Our target was holo-[acyl-carrier-protein] synthase from Actinomycetota: MSAIGLDLLEIDRLERALERRPRLAQRLFTDAERAYAASKARPAQHLAARFCAKEAVAKALRLQAWSWQDIEVVGGPDGARVVLRGGLAGLGADVDVSLTHSRGMAGAVALVR

Our starting binder was a 123-residue nanobody: EVQLVESGGGLVQPGGSLRLSCAASGFTISSSIMSWVRQAPGKGLEWIGVIFAVGGLDYNPSLKSLVTISRDNSKNTLYLQMNSLRAEDTATYYCARDDSPLGLGGIDGMDIWGQGTTVTVSS

This is the structural model for those sequences.
């Protein structure tokens, strides 16, 4: 039984992808997630960390297919948390996350309680 | 040895539903980024949607309400469920593996393609 997920991402890879596909950020991230990242000095690292958090949550919950809009990362430096929406809302799962970024990498860990 | 084989195409009436399958061999779909793409007669390729290795989905906004991508990792098979089909949905449907980093580059990153399965929506 897996209750932990981990994900890492090179920030530049996400940044280049978003530059090539201008509407992709709107599809992968909620409005609130994009607004949070836009308020920061380096938005790309915050979006990359949220990408990692969504993937880490999916790994911890053992999801086979899910919508990027259905896993939302909420909150800031002292406590990021995950809200499951849409098709995932009915799971009733309690998932803790921790997000980080350092230099050119972003990462996240998810723990299912 | 790496191969994708689509199936499930055929003739369907307007308003009908159809589920296409894409069986993969020689690699594991749960470790890959996979897409569905279609080509209507006389038209260019139209991207339908993608499933990332860990299962995250993204769809062409114009088709999002008509299609659902899923997979069965135990059968190494990708699916495309299509509902409320219209004549303009007549096309050859392909599945493809994206070998680009992150898989966010669209059709340019797709290295393995199936042969396609044809869907005809007609009375």
């Amino acid at each position: 039984m897996s209750a932990i997920g981990l994900d890492l991402l090179e920030i530049d890879r996400l940044e280049r992808a978003l530059e090539r596909r201008p509407r992709l950020a709107q599809r992968l991230f909620t409005d609130a997630e994009r607004a949070y990242a836009a308020s920061k000095a380096r938005p790309a690292q915050h979006l990359a960390a949220r990408f990692c958090a969504k993937e880490a949550v999916a790994k911890a919950l053992r999801l086979q297919a899910w919508s990027w809009q259905d896993i939302e990362v909420v909150g800031g430096p002292d406590g990021a948390r995950v809200v499951l929406r849409g098709g995932l809302a009915g799971l009733g799962a309690d998932v803790d996350v921790s997000l980080t970024h350092s230099r050119g990498m972003a990462g996240a860990v998810a723990l299912v309680r | 040895e790496v191969q994708l084989v689509e199936s499930g195409g055929g003739l369907v009436q307007p308003g009908g539903s159809l589920r296409l399958s894409c069986a993969a061999s020689g690699f594991t779909i749960s470790s890959s980024i996979m897409s569905w793409v279609r080509q209507a007669p006389g038209k260019g390729l139209e991207w339908i949607g993608v499933i990332f290795a860990v299962g995250g989905l993204d769809y062409n906004p114009s088709l999002k309400s008509l299609v659902t991508i899923s997979r069965d990792n135990s059968k190494n098979t990708l699916y495309l469920q299509m509902n409320s089909l219209r004549a303009e949905d007549t096309a050859t449907y392909y599945c493809a593996r994206d070998d680009s980093p992150l898989g966010l580059g669209g059709i340019d990153g797709m290295d393995i393609w199936g042969q396609g399965t044809t869907v005809t929506v007609s009375s």

The site on the target included a helical patch around Arg13, Arg27, Phe51 and Glu55, and a loop from Leu63 to Ser67 leading into Trp68. The nanobody met it mainly through CDR2 and CDR3.

Every structure here was predicted and every effect was computed from the modelled interface, so nothing was measured. I'll number residues sequentially along each chain, without an antibody scheme, and call the best design so far the reference.

## Design 1: G55L

G55L changed a CDR2 glycine whose backbone hydrogen-bonded to the backbone of target Trp66. This binder was predicted to bind far more weakly than the reference, which remained the starting design. It could not be placed reliably on the target, perhaps because the close backbone pairing left no room for a side chain.

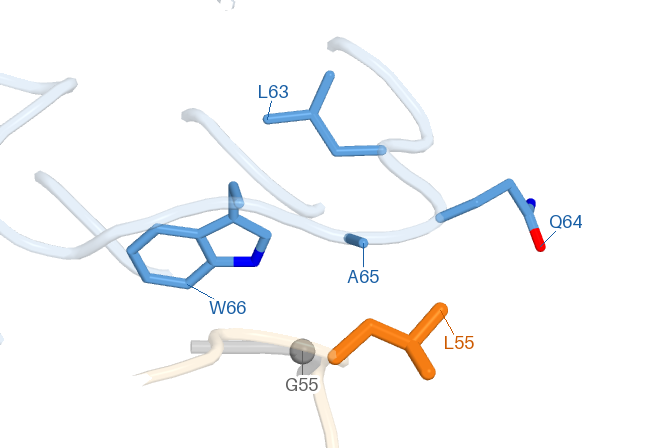
G55L, with the old residue in gray, the new side chain in orange, and target Leu63, Gln64, Ala65 and Trp66 in blue. Throughout, dashed lines are the polar contacts of just the one model drawn; the text counts only contacts that most of the models share.

## Design 2: G55W and L102E

G55W came with L102E in CDR3, where the leucine had rested against target Leu9, Arg13 and Leu14. By prediction, the pair left the binder holding on far less tightly, and both were dropped. No dependable complex emerged. Bulk at 55 could have been enough, so the glutamate's effect stayed unknown.

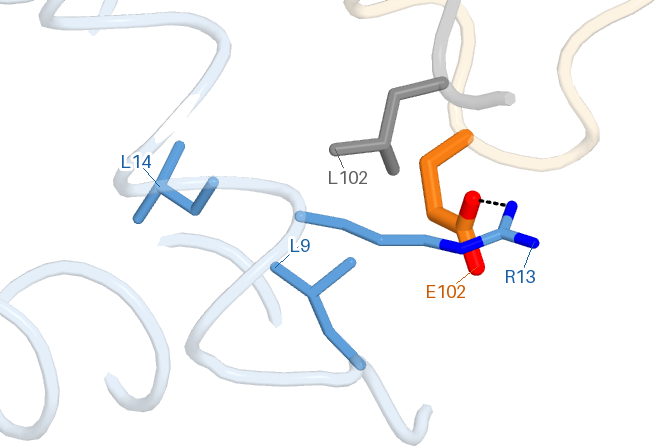
L102E beside target Leu9, Arg13 and Leu14.

## Design 3: G55V and G106Y

G55V replaced the same partner of target Trp66, while G106Y replaced a CDR3 glycine that grazed target Arg21. Together they greatly weakened predicted binding and were not kept. The binding mode was uncertain. I suspect even valine crowded the backbone pairing, though the tyrosine may have contributed.

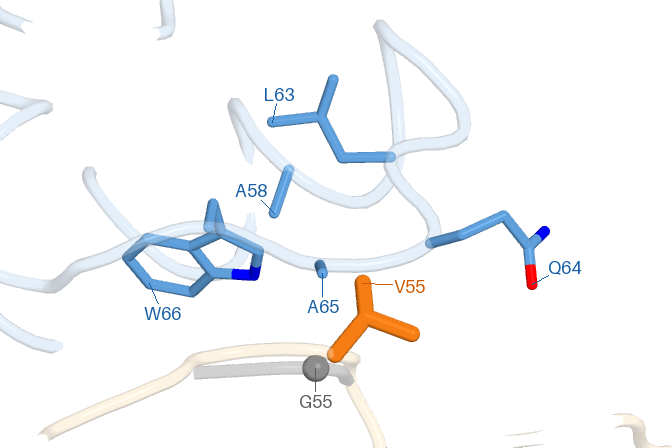
G55V with target Ala58 and Leu63 through Trp66.

## Design 4: G56D

One step along CDR2, G56D altered a glycine that only brushed target Trp66 and Trp68. This was a far weaker predicted hit than the reference, and I had no trustworthy contacts to inspect. Glycine can adopt backbone angles that other residues resist, so it may have mattered for the loop's shape.

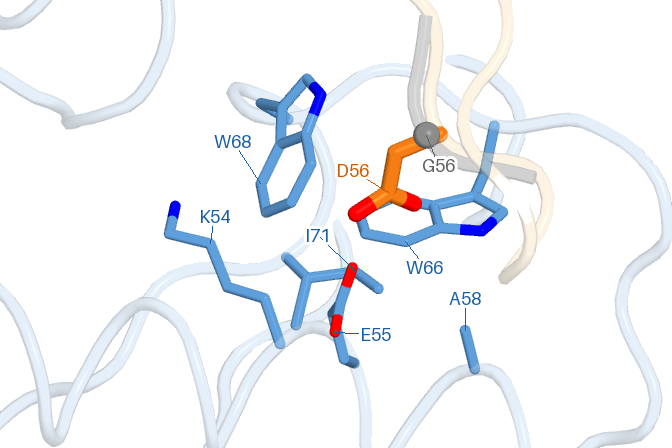
G56D laid onto the reference's pose, near target Lys54, Glu55, Trp66 and Trp68.

## Design 5: G56M

G56M put a flexible, uncharged side chain at that same spot beside target Trp66 and Trp68. When binding was computed, the mutation hurt it badly. The nanobody's placement was again unclear, and the aspartate's charge now looked insufficient to explain this position's sensitivity.

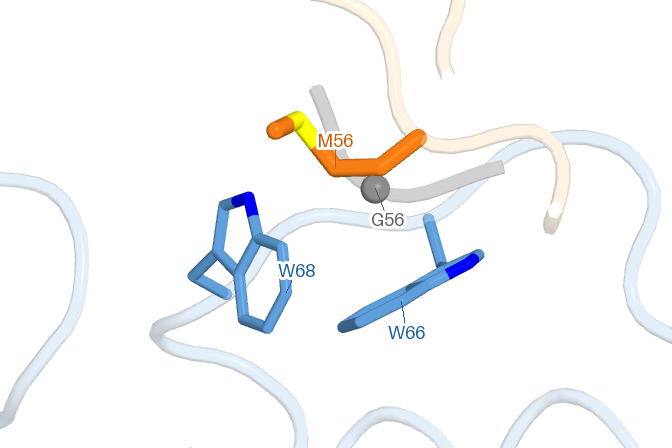
G56M next to target Trp66 and Trp68.

## Design 6: G56V

G56V swapped the glycine skirting those two target tryptophans for a compact, branched residue. I'd call it a heavy loser for predicted binding. No convincing arrangement appeared, possibly because valine's restricted backbone suited this turn poorly.

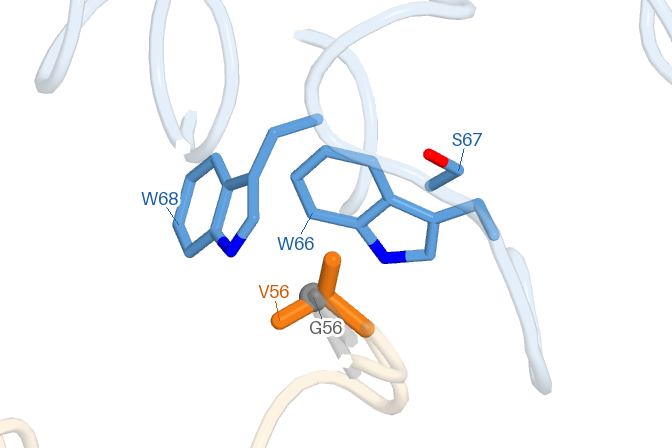
G56V alongside target Trp66, Ser67 and Trp68.

## Design 7: G56L

G56L tried leucine, which branches farther from the backbone, at the same glancing contact with the target's tryptophans. This binder was expected to bind much more weakly, so the start remained the reference. Its orientation was unresolved. With such different side chains faring alike, losing glycine seemed the common cause.

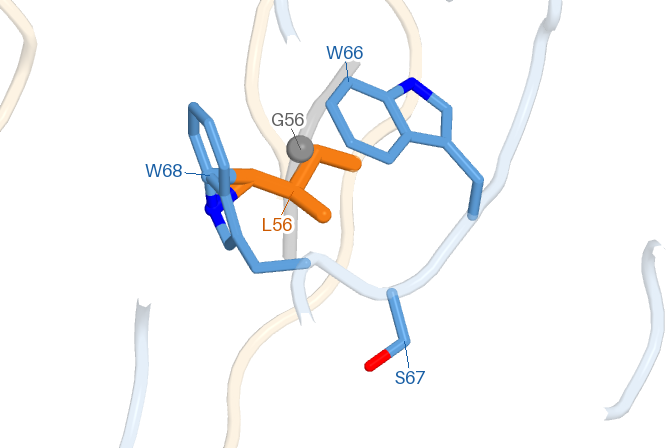
G56L with target Trp66, Ser67 and Trp68.

## Design 8: S32Y and G105D

S32Y changed a CDR1 serine with no consistent target contact, and G105D changed a CDR3 glycine lying lightly against target Arg20 and Arg21. By prediction, the pair left the binder binding more tightly, and both entered the new reference.

Asp105 formed a salt bridge with target Arg20, while the binder's Tyr32 found no lasting partner. An acid beside those arginines was the likelier explanation, but neither mutation was tested alone.

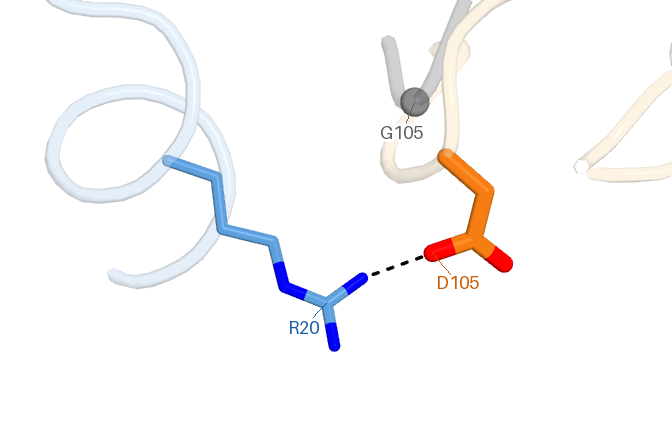
G105D and target Arg20.

## Design 9: F52W

F52W enlarged a CDR2 ring that nestled against target Leu28, Phe51 and Trp68. It weakened predicted binding and was set aside. The tryptophan still reached target Leu28 and Trp68 but lost Phe51, suggesting that the larger ring fitted this hydrophobic space awkwardly.

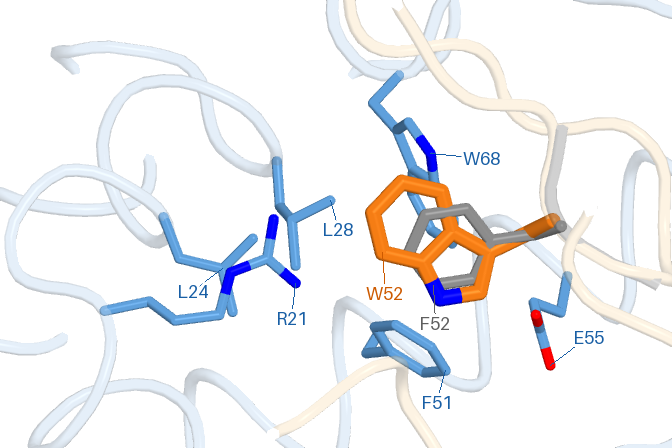
F52W among target residues including Leu28, Phe51 and Trp68.

## Design 10: D108L

D108L removed a CDR3 charge that had no regular partner on the target. The result was a predicted hit comparable to the reference, which stayed unchanged. Leucine made no stable contact either, so this position probably lay outside the interface.

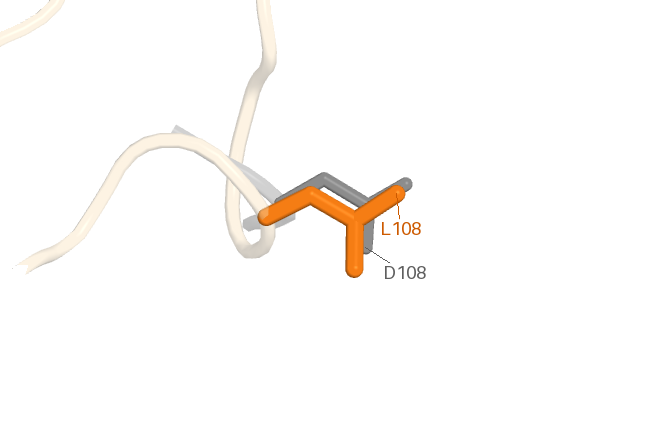
D108L, with no target residue close enough to draw.

## Design 11: G55I

G55I returned to the CDR2 glycine paired with the backbone of target Trp66. Binding was computed, and the mutation hurt it severely, so glycine stayed. The complex was too uncertain to read, but the outcome matched the idea that this position had no space to spare.

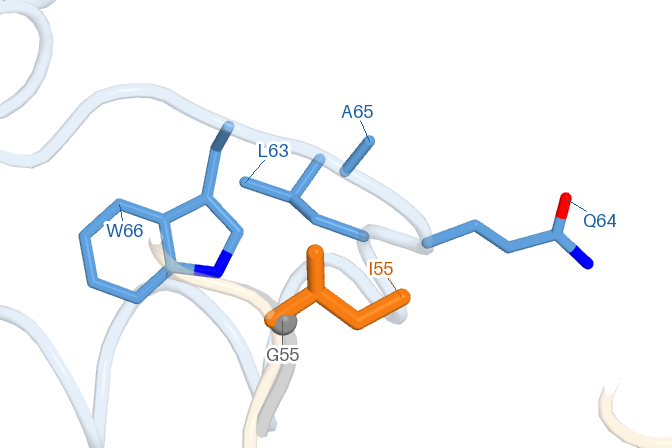
G55I beside the target loop from Leu63 to Trp66.

## Design 12: G56E

G56E placed a longer acid where glycine had skimmed target Trp66 and Trp68. I'd call this a loser for predicted binding by a wide margin, and it was discarded. There was no reliable geometry to interpret, though a need for glycine's small size or flexibility would again fit.

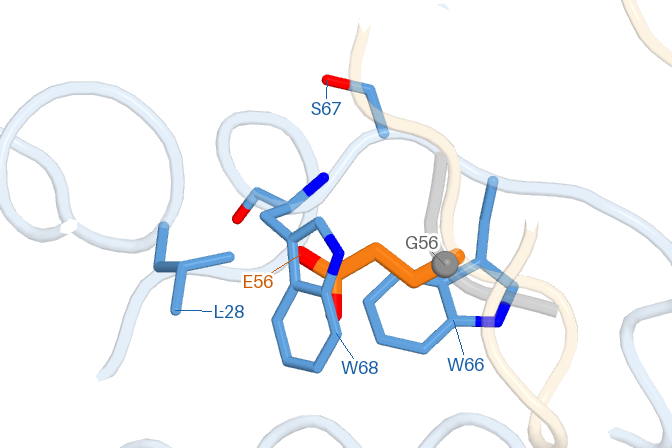
G56E laid onto the reference's pose, with target Leu28, Trp66, Ser67 and Trp68.

## Design 13: I107L

I107L moved the branch point of a CDR3 side chain that did not consistently reach the target. This binder was predicted to bind about as strongly as the reference, which kept its isoleucine. Leucine also stayed unengaged, presumably why the swap mattered little.

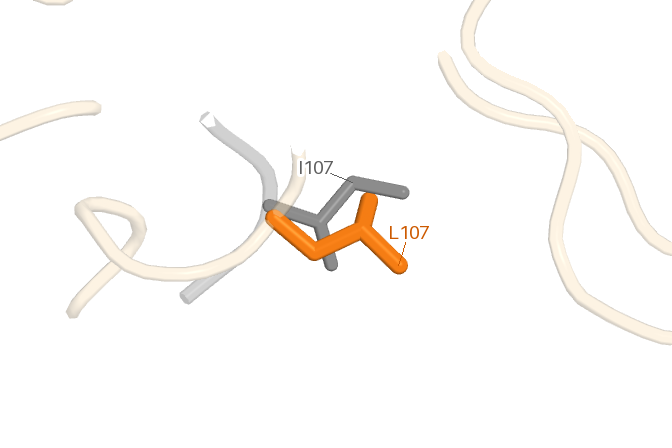
I107L, with no target residue within drawing distance.

## Design 14: L57T

L57T shortened a CDR2 leucine that lay against target Ala65 and Trp66 and shared a backbone hydrogen bond with the latter. In the prediction, it left the binder binding less tightly, so leucine was retained.

Threonine kept that bond and added another to the backbone of target Trp66, but lost the packing. Apparently the extra polar contact did not repay the missing hydrophobic surface.

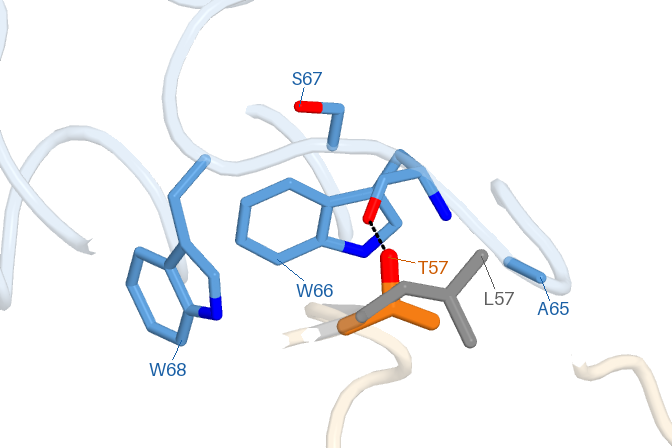
L57T with target Ala65 through Trp68.

## Design 15: G55L and L102Y

G55L, at the backbone link to target Trp66, was combined with L102Y, whose leucine now contacted target Leu9, Arg13, Leu14 and Phe51. This was a far weaker predicted hit, and the reference stood. No credible docking emerged. G55L had caused a similar collapse alone, so I could not blame the tyrosine.

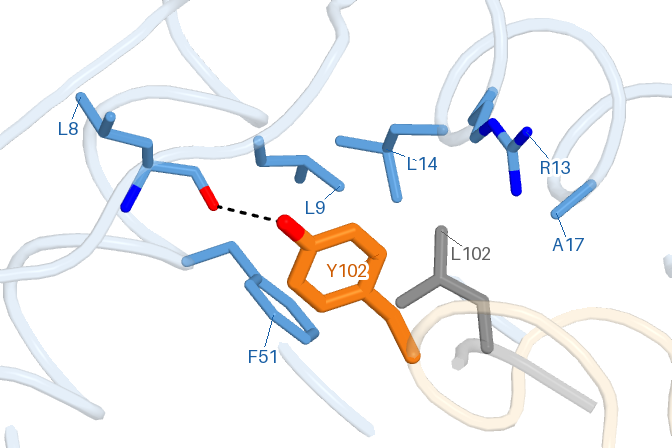
L102Y in the double mutant, near target Leu9, Arg13, Leu14 and Phe51.

## Design 16: L102Y

L102Y then came alone, replacing the leucine against target Leu9, Arg13, Leu14 and Phe51. It neither clearly helped nor hurt computed binding, and was not carried forward.

Tyrosine contacted target Leu9, Glu10 and Arg13, while the binder's Leu104 picked up target Leu14. CDR3 seemed able to redistribute its packing, which pointed to G55L as the cause of the previous loss.

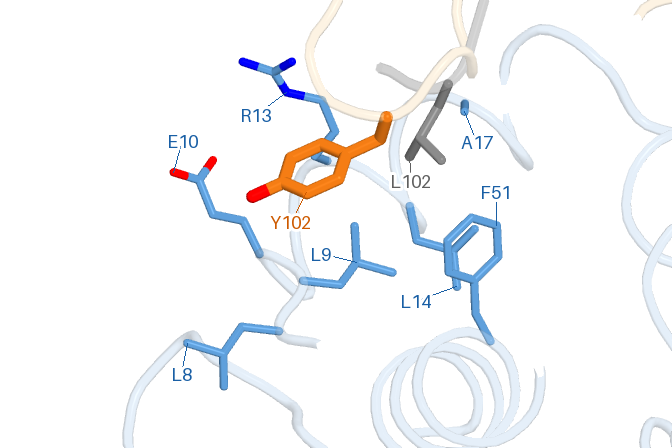
L102Y near target Leu9, Glu10, Arg13, Leu14 and Phe51.

## Design 17: V54L

V54L lengthened a CDR2 valine that leaned on target Glu55 and Lys59 and hydrogen-bonded through its backbone to target Trp66. I'd call it neutral for predicted binding, and valine stayed. Leucine preserved all those interactions, so either aliphatic side chain appeared adequate.

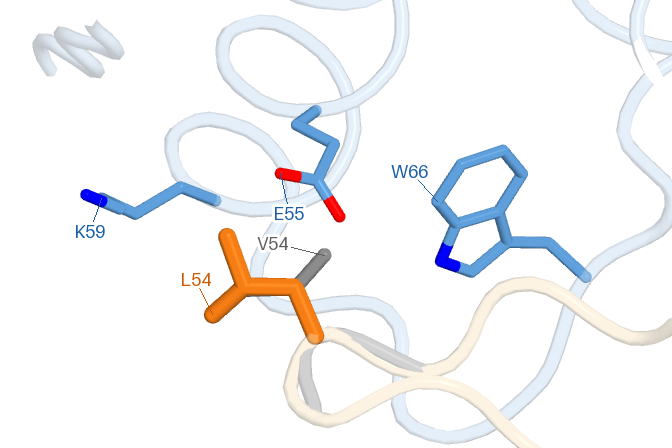
V54L with target Glu55, Lys59 and Trp66.

## Design 18: I33A

I33A trimmed a CDR1 isoleucine with no persistent target contact. This binder was predicted to bind more strongly and became the reference.

Alanine made no firm contact either, but the binder's Leu104 gained a backbone hydrogen bond to target Arg21. Removing bulk may have let CDR3 settle differently, although contacts at 33 itself did not explain the gain.

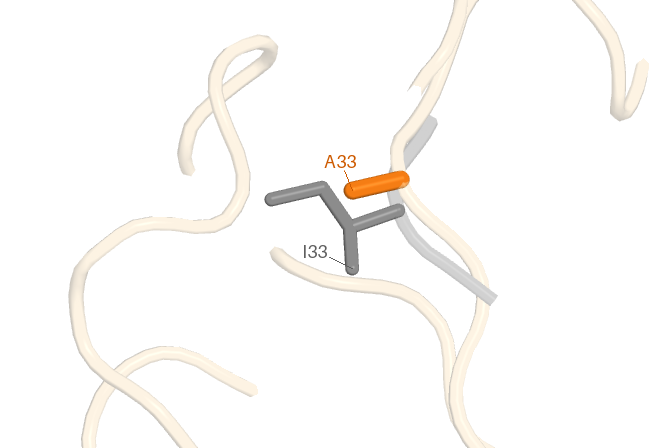
I33A, with no target residue near enough to show.

## Design 19: F52A

F52A removed the CDR2 ring that, in this reference, sat against target Phe51 and Trp68. It improved predicted binding and was kept.

Alanine only just reached target Trp68, and the binder's Leu102 lost its contact with target Leu9, so these changes did not explain the improvement. Since tryptophan had fared worse and alanine better, I inferred that bulk here might hinder the surrounding loops from seating.

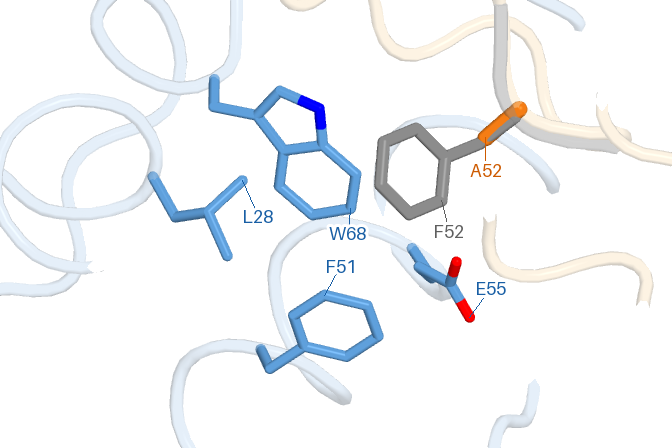
F52A with target Leu28, Phe51, Glu55 and Trp68.

## What this target wants

The best design overall was design 19, which carried S32Y, I33A, F52A and G105D and had a confidently modelled interface. It was predicted to bind far better than the start.

Its sequence was: EVQLVESGGGLVQPGGSLRLSCAASGFTISSYAMSWVRQAPGKGLEWIGVIAAVGGLDYNPSLKSLVTISRDNSKNTLYLQMNSLRAEDTATYYCARDDSPLGLDGIDGMDIWGQGTTVTVSS

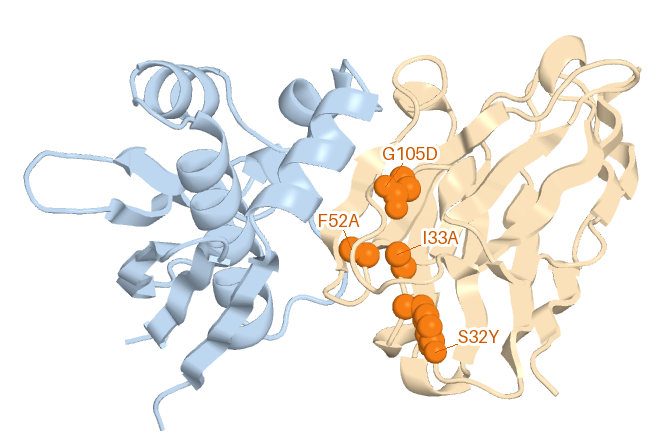
The whole final complex, with the target in pale blue, the binder in pale orange, and side chains that differ from the start as orange spheres.

The predictions favored a CDR2 backbone held close to target Trp66, with hydrogen bonds from binder positions 54, 55 and 57. That stretch did best with glycine at 55 and 56, valine or leucine at 54, and a hydrophobic leucine at 57. The binder's Asp58 formed a salt bridge with target Arg27, which framework Trp47 and Pro61 also contacted, though none of these was varied.

In CDR3, the favored design set hydrophobic Leu102 and Leu104 against target Arg13 and Phe51, and tyrosine had been tolerated at 102. An acid at binder position 105 appeared to suit the target's arginines, pairing first with Arg20 and finally with Arg13, although its benefit was never separated from S32Y. The swaps at binder positions 107 and 108 made little difference.

Elsewhere in the binder, the predictions preferred small alanines at 33 and 52, despite their scant contact with the target. They argued against a larger ring at 52, against trading leucine for threonine at 57, and most strongly against replacing either glycine at 55 or 56.